# A minibinder against a PBP-family phospholipid-binding protein

The surface covered on the target, a phospholipid-binding protein of the PBP family, consisted mostly of loops rich in glycine and proline, with a few aromatic and charged side chains from the adjoining strands. A 72-residue helical minibinder met it through helix 2, helix 3 and a short C-terminal tail. All structures and binding effects described here were predicted by computation, and none was measured.

Target sequence: MTGIDLKSSAFHDHETIPRRHAMEGENVSPPLTWSGVPDRAEELALLCEDPDAPSGTFVHWLVTGIDPHTAGLPAGWAAPGSHPHTNGYGQSGWGGPQPPAGDRAHRYFFRLYALPGPVSIPDEATADEAHRVLDRQQLASGTLVGLYQR

Starting binder sequence: QKSVEEYFEENKDKILELFKKNFGGKEDEKNKRRLEFTMKHFIRAVKSGKVSFDSKESPEEFAAKLVKFAQN

Modelled complex:
Amino acid sequence: MTGIDLKSSAFHDHETIPRRHAMEGENVSPPLTWSGVPDRAEELALLCEDPDAPSGTFVHWLVTGIDPHTAGLPAGWAAPGSHPHTNGYGQSGWGGPQPPAGDRAHRYFFRLYALPGPVSIPDEATADEAHRVLDRQQLASGTLVGLYQR
Amino acid sequence: QKSVEEYFEENKDKILELFKKNFGGKEDEKNKRRLEFTMKHFIRAVKSGKVSFDSKESPEEFAAKLVKFAQN
Repeated sequence: MTGIDLKSSAFHDHETIPRRHAMEGENVSPPLTWSGVPDRAEELALLCEDPDAPSGTFVHWLVTGIDPHTAGLPAGWAAPGSHPHTNGYGQSGWGGPQPPAGDRAHRYFFRLYALPGPVSIPDEATADEAHRVLDRQQLASGTLVGLYQR
Repeated sequence: QKSVEEYFEENKDKILELFKKNFGGKEDEKNKRRLEFTMKHFIRAVKSGKVSFDSKESPEEFAAKLVKFAQN
């Protein structure tokens, strides 16, 4: 299976997300870089989710309509020209990790999807709702996992 | 015994005040929205049997459960 190689300059796969990107820090979205987007992709979608959350899988970040020729996002990206959805906290765009104090580190899955065209996902989509659309329609995807513990 | 929805609506202002103390206290619209979303997830969890609810709980006890549930 051909996939997208998704990375961050702020943390390595399965390593700790810096406090700057957590809710208790500056709550700034992490920087991302990637490669392997298929030429026929017409847009990208980005999902960050926590399956370890007590409420079930929690949406930290969902952005649709990302330019398919984009190869990365800076820290604190404002999603220009894209659609930052309402996250599980009820806010637009990125909402950083805030796992319960004393819990084992939670896993935060960053998933980038290459899509053949625009998708219809509710603004306040749950992780399940997003997956039903994105998993079915993707041309390619990539995953990066960050950890956070308080 | 009241439903979790009825309980929340009857105690909404007090629950919001208690919730806000744990998440900054001064950004009223952000805290209202966070509470709204946390309650949506909490109600779903109660109905699926993952979390317990007792309509005789004090608003303080209920809010403490919500604060913990809001941590993701």

Each variant was built on and compared with the working design, the highest-ranked binder up to that point.

## Helix 2 and the target loops

V46L, in helix 2, ranked about the same as the starting design and was not kept. Neither valine nor the longer leucine made steady contact with the target. Nearby, binder K30 gained packing against target Q91, while binder F69 lost it against target P54.

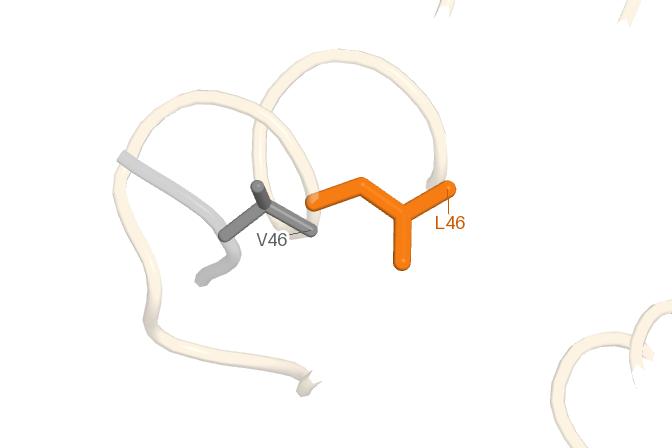
V46L, with no target residue close enough to draw; close-ups show old side chains in gray, new ones in orange and target residues in blue. Here and below, any dashes link polar atoms that lie close in one sampled model; the text follows the consensus of the predictions, so the two can differ.

R34Q in helix 2, together with A70D in helix 3, ranked far worse. Binder R34 had lain against target Y89 and hydrogen-bonded to Q98, both of which A70 grazed. The variant could not be docked with confidence, so its contacts and the role of each replacement remained unknown.

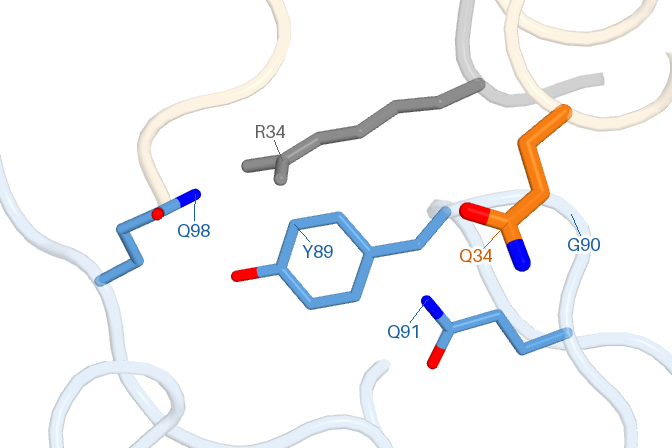
R34Q with target Y89, G90, Q91 and Q98.

H41N, in helix 2, was predicted to stabilize the complex greatly and became the working design. Histidine and asparagine both packed against target S55, so the contacts did not explain the gain. A smaller polar side chain may have fitted more easily beside this loop.

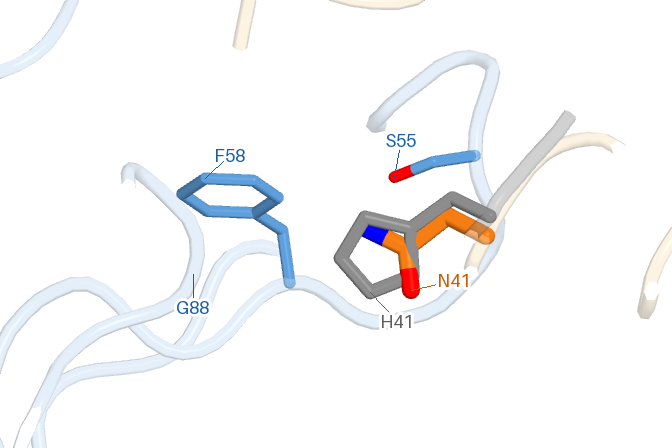
H41N with target S55, F58 and G88.

## The C-terminal segment and the middle of helix 2

Pairing N41K with N72D, at the tail's tip, produced a variant that ranked worse. Lysine traded packing on target S55 for a hydrogen bond to the G88 backbone. Aspartate formed side-chain hydrogen bonds to target H60, Y89 and Y108, but brought a negative charge close to D50. That repulsion, or the long lysine, may have outweighed the new bonds.

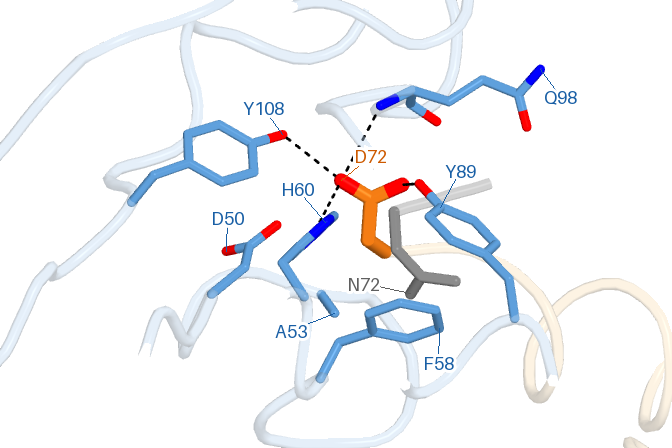
N72D with target D50, F58, H60, Y89, Q98 and Y108.

F37N in helix 2 and K68R in helix 3 were together predicted to destabilize the complex greatly. The phenylalanine ring had covered target T86, G88, Y89, G90 and E124, whereas asparagine reached only Y89 and G90. Arginine added a salt bridge to target D103, which apparently could not make up for the lost coverage.

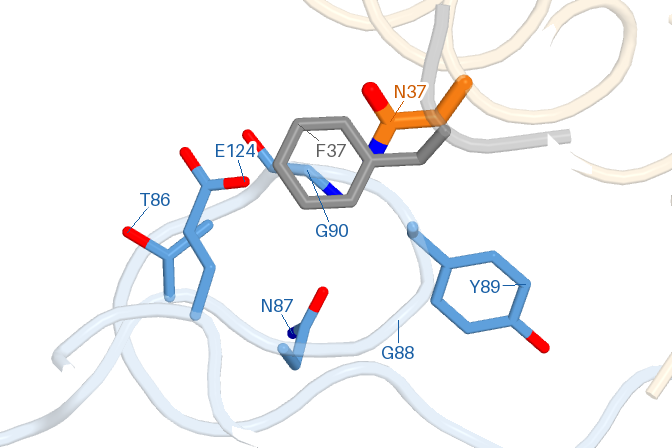
F37N with target T86, G88, Y89, G90 and E124.

K68R combined with its helix 3 neighbor F69V ranked better, and both were carried forward. Lysine had only brushed target P54 and P100; arginine packed against both and formed the salt bridge to D103. Valine kept the contact with target S55 but gave up P54, while binder A45 and K50 settled against target S55 and G56, respectively. The salt bridge was a plausible contributor, although neither replacement was tested alone.

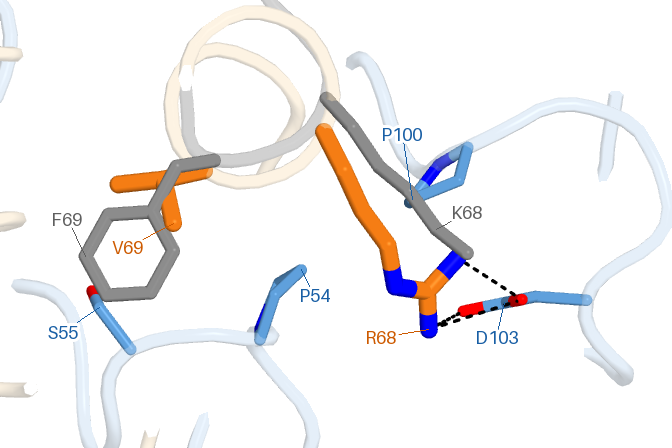
K68R and F69V with target P54, S55, P100 and D103.

A variant carrying R33Y and F37H in helix 2 and Q71Y in the tail ranked worse. Y33 lost the arginine's hydrogen bond to the backbone of target G90, and H37 covered only Y89 and G90. Y71 packed on target Q98, P100 and R150 but lacked the glutamine's hydrogen bond to R150. Any of these losses could have mattered.

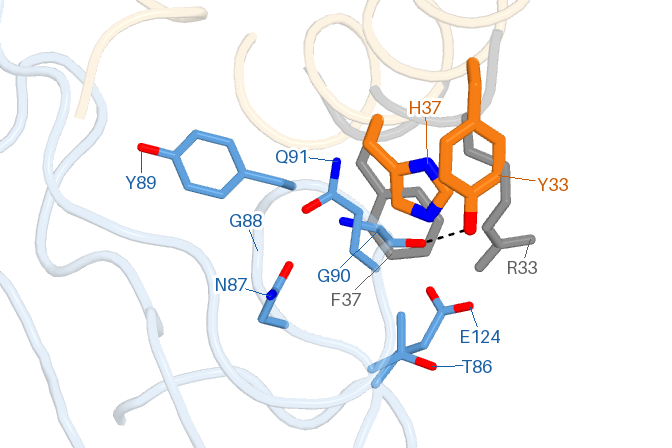
F37H and R33Y with target T86, G88, Y89, G90 and E124.

Marked destabilization was predicted for F23Y, in the loop before helix 2, combined with K40D and R44L in that helix. Binder K40 had formed a salt bridge with target E124, while F23 and R44 had grazed Q98 and T126, respectively. None of the new residues held a steady contact. Reversing the charge opposite E124 was the likeliest cause, though it was not isolated.

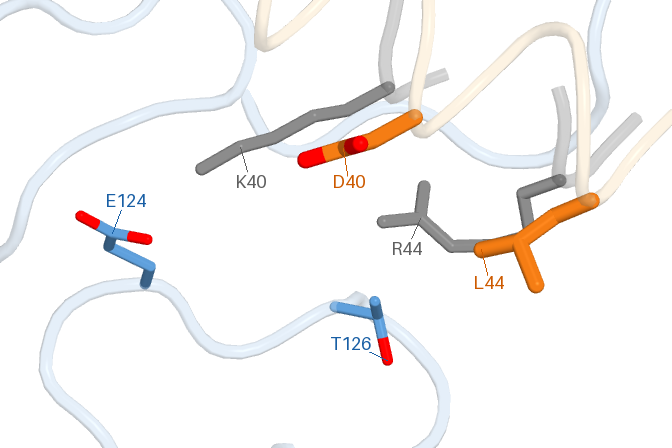
K40D and R44L with target E124 and T126.

F37Q, R68Y and A70H together ranked far worse. Glutamine hydrogen-bonded to the target G88 backbone but no longer reached T86 or E124, and tyrosine kept the proline contacts without the D103 salt bridge. H70 engaged target Y89 and Q98 while binder R34 lost both, suggesting that the histidine had displaced it.

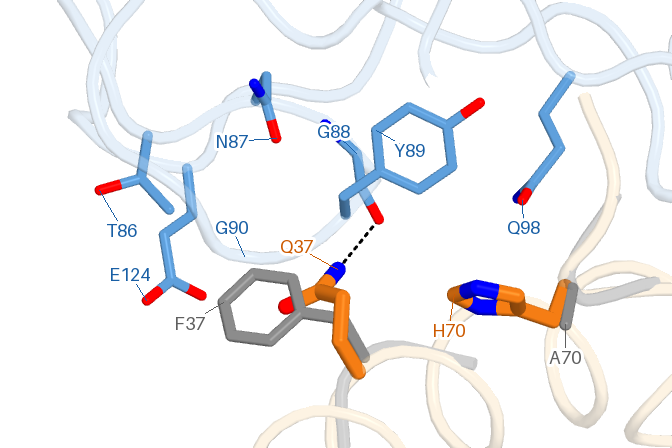
F37Q and A70H with target T86, G88, Y89, G90, Q98 and E124.

## Helix 3 and the tail

V51A, in the loop after helix 2, and A70G were jointly predicted to destabilize the complex. Position 51 lost its light touch on target P54, and glycine grazed target Y89 and Q98 as alanine had. The contacts from binder K50 to target G56 and binder Q71 to target R150 also disappeared. Glycine may have loosened the end of helix 3.

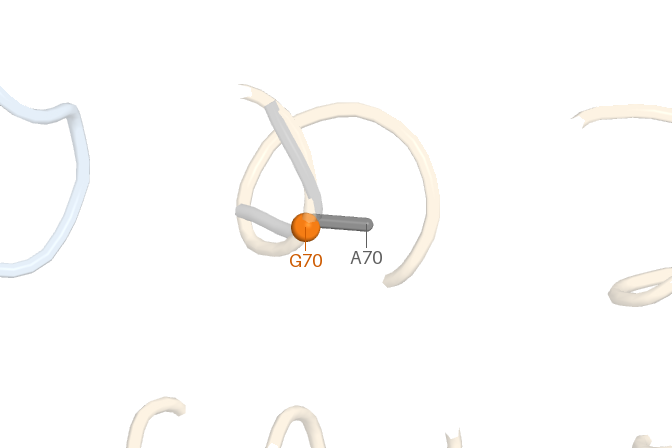
A70G, with no target residue close enough to draw.

On its own, A70V ranked far worse. Valine also made only glancing contact with target Y89 and Q98, but binder R34 lost its hydrogen bond to Q98, R68 left P100 and N72 left Y89. A branched side chain, less favorable in a helix, probably disturbed its neighbors. Crowding could likewise have affected the aspartate and histidine tried here, whereas glycine may have been too flexible.

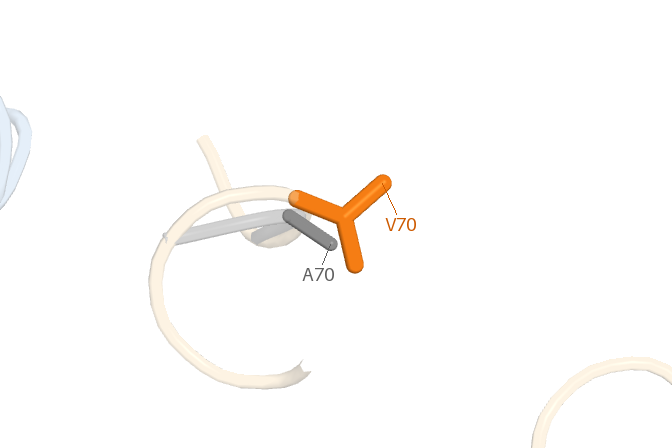
A70V, with no target residue close enough to draw.

The tail replacements Q71M and N72F were predicted to destabilize the complex substantially. Methionine lay along target Q98, P99 and P100 but lost the hydrogen bond to R150. Phenylalanine still packed on target A53 and F58 and kept backbone hydrogen bonds to Q98 and Y108, but lost contact with Y89.

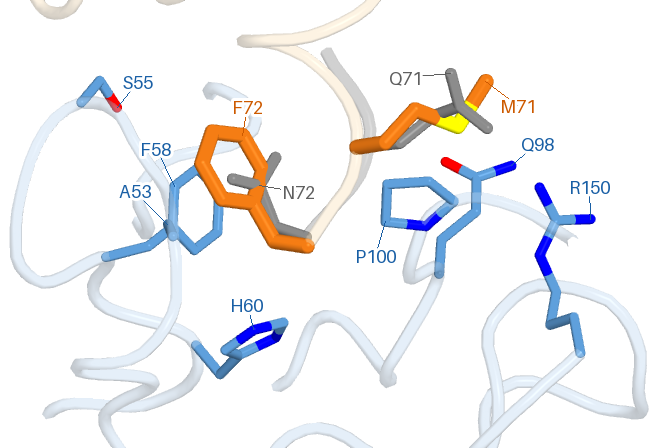
N72F and Q71M with target A53, F58, H60, Q98, P100 and R150.

F37N with R68M ranked worse. Asparagine hydrogen-bonded to the target G88 backbone but again left T86 and E124 uncovered. Methionine preserved the packing on target P54 and P100 but, being uncharged, could not form the D103 salt bridge. Every variant lacking F37 ranked lower, consistent with a need for its broad nonpolar face, although each carried other replacements.

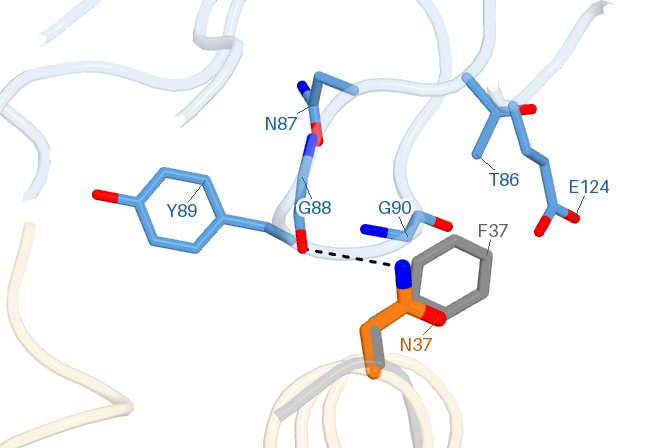
F37N with target T86, G88, Y89, G90 and E124.

## Helix 1, the tail and the interface rim

E17K, in helix 1, left the ranking essentially unchanged and was not kept. Neither side chain held a contact with the target, which probably explained why the charge reversal mattered so little.

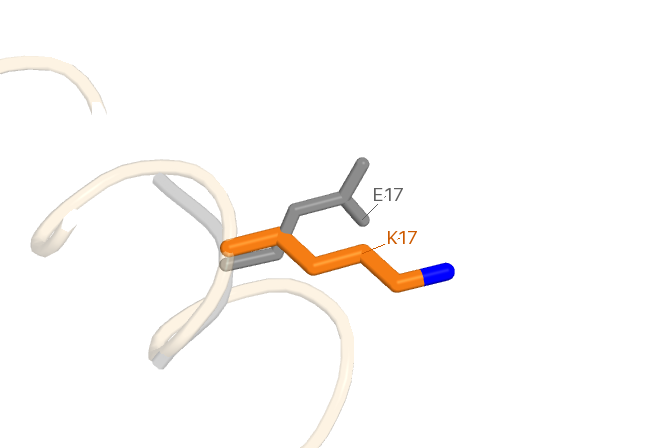
E17K, with no target residue close enough to draw.

N72F alone ranked far worse. Phenylalanine retained the packing on target A53, F58 and Y89, and its backbone bonded to H60 in place of Y89. However, binder K50, R68 and V69 lost their contacts with target G56, P54 and S55, respectively. The bulky ring may have pried the binder away from this loop, and it could account for the earlier result with Q71M.

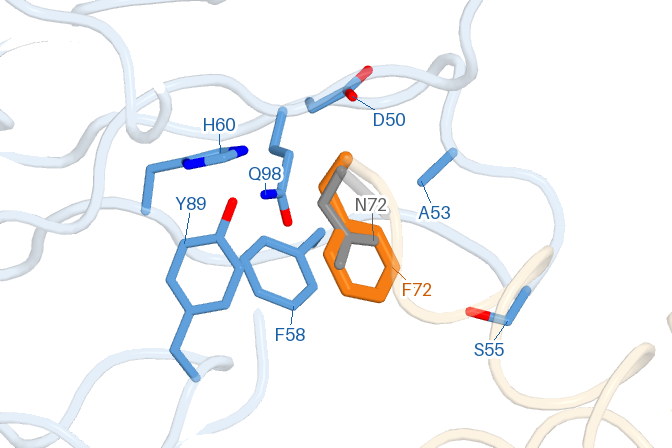
N72F with target D50, A53, S55, F58, H60, Y89 and Q98.

L16F and E17K in helix 1, with A45G in helix 2, were predicted to stabilize the complex, and all three entered the working design. Positions 16 and 17 stayed clear of the target. Glycine only grazed target S55, where alanine had packed, but binder K50 and V51 now packed on that serine and the N41 backbone hydrogen-bonded to it. Removing the methyl group may have allowed a closer approach, although an indirect effect of L16F could not be excluded.

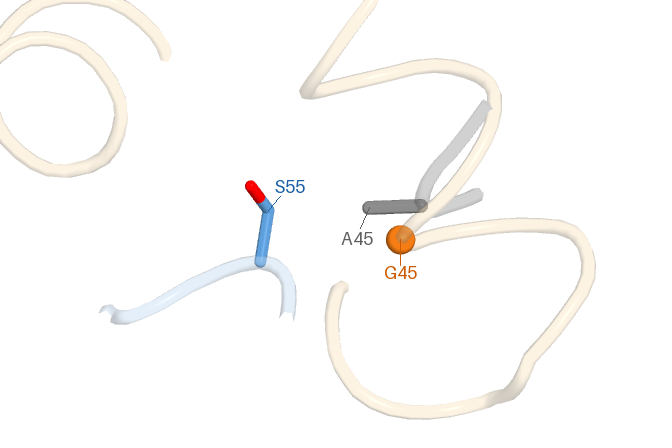
A45G with target S55.

K14L and I15L in helix 1, with M39L in helix 2, made no appreciable difference to the ranking and were dropped. None of these positions engaged the target before or after, although binder K50 slipped off target G56.

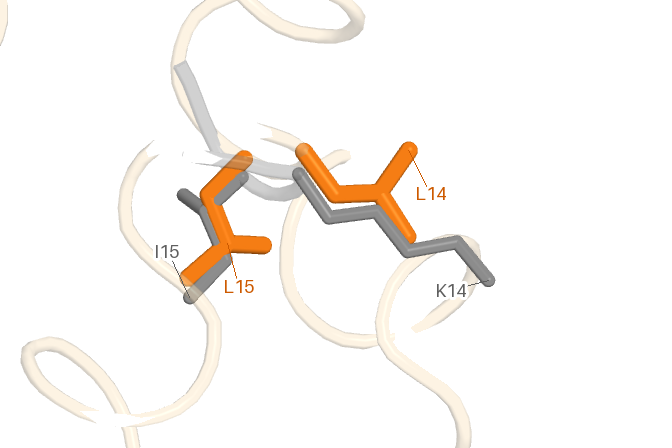
K14L and I15L, with no target residue close enough to draw.

K30I, in helix 2, ranked level with the working design and was not adopted. Neither lysine nor isoleucine contacted the target steadily, and the loss of packing between binder R34 and target Y89 carried no evident cost.

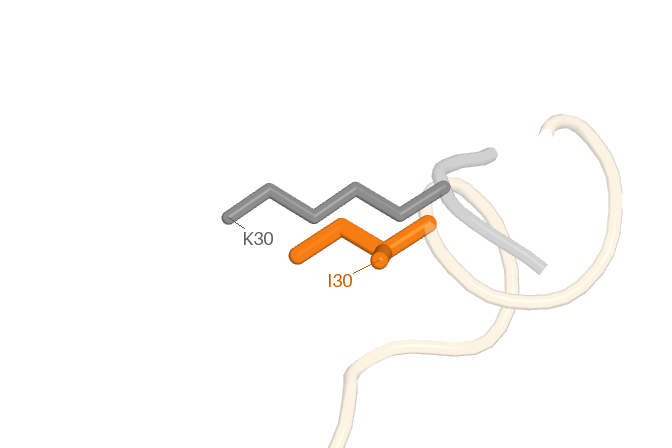
K30I, with no target residue close enough to draw.

## The interface as a whole

The best design carried L16F, E17K, H41N, A45G, K68R and F69V. It ranked far better than the starting design, and its interface was predicted with confidence.

Final binder sequence: QKSVEEYFEENKDKIFKLFKKNFGGKEDEKNKRRLEFTMKNFIRGVKSGKVSFDSKESPEEFAAKLVRVAQN

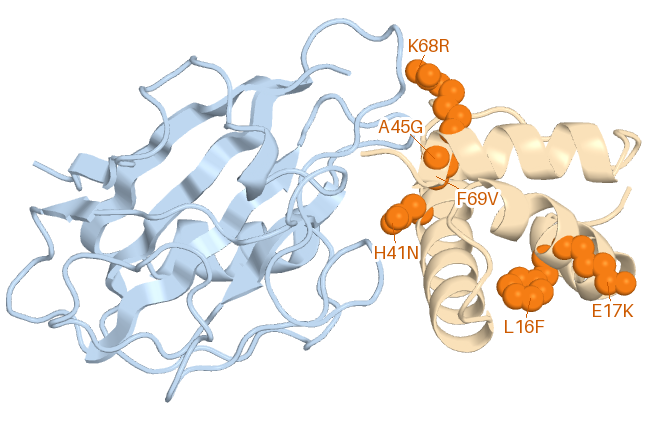
The final complex, with the target in pale blue, the binder in pale orange and side chains that differ from the start as orange spheres.

On helix 2, the predictions favored phenylalanine at binder position 37, spread over the target loop from T86 to G90. Around it, the best designs kept R33 against target G90, R34 against Y89 and Q98, and a positive charge at 40 opposite E124. Small residues appeared to suit the target's S55 loop: asparagine at 41 had direct support, while glycine at 45 and valine at 69 were favored only in combinations.

Toward the C-terminus, the predictions favored arginine at 68 to reach target D103, alanine at 70, glutamine at 71 beside target R150, and a compact, neutral asparagine at 72 among target A53, F58 and Y89. The clearest things to avoid were valine at 70 and phenylalanine at 72. Combined replacements also argued against polar residues at 37, loss of positive charge at 40 or 68, and an acidic side chain near target D50.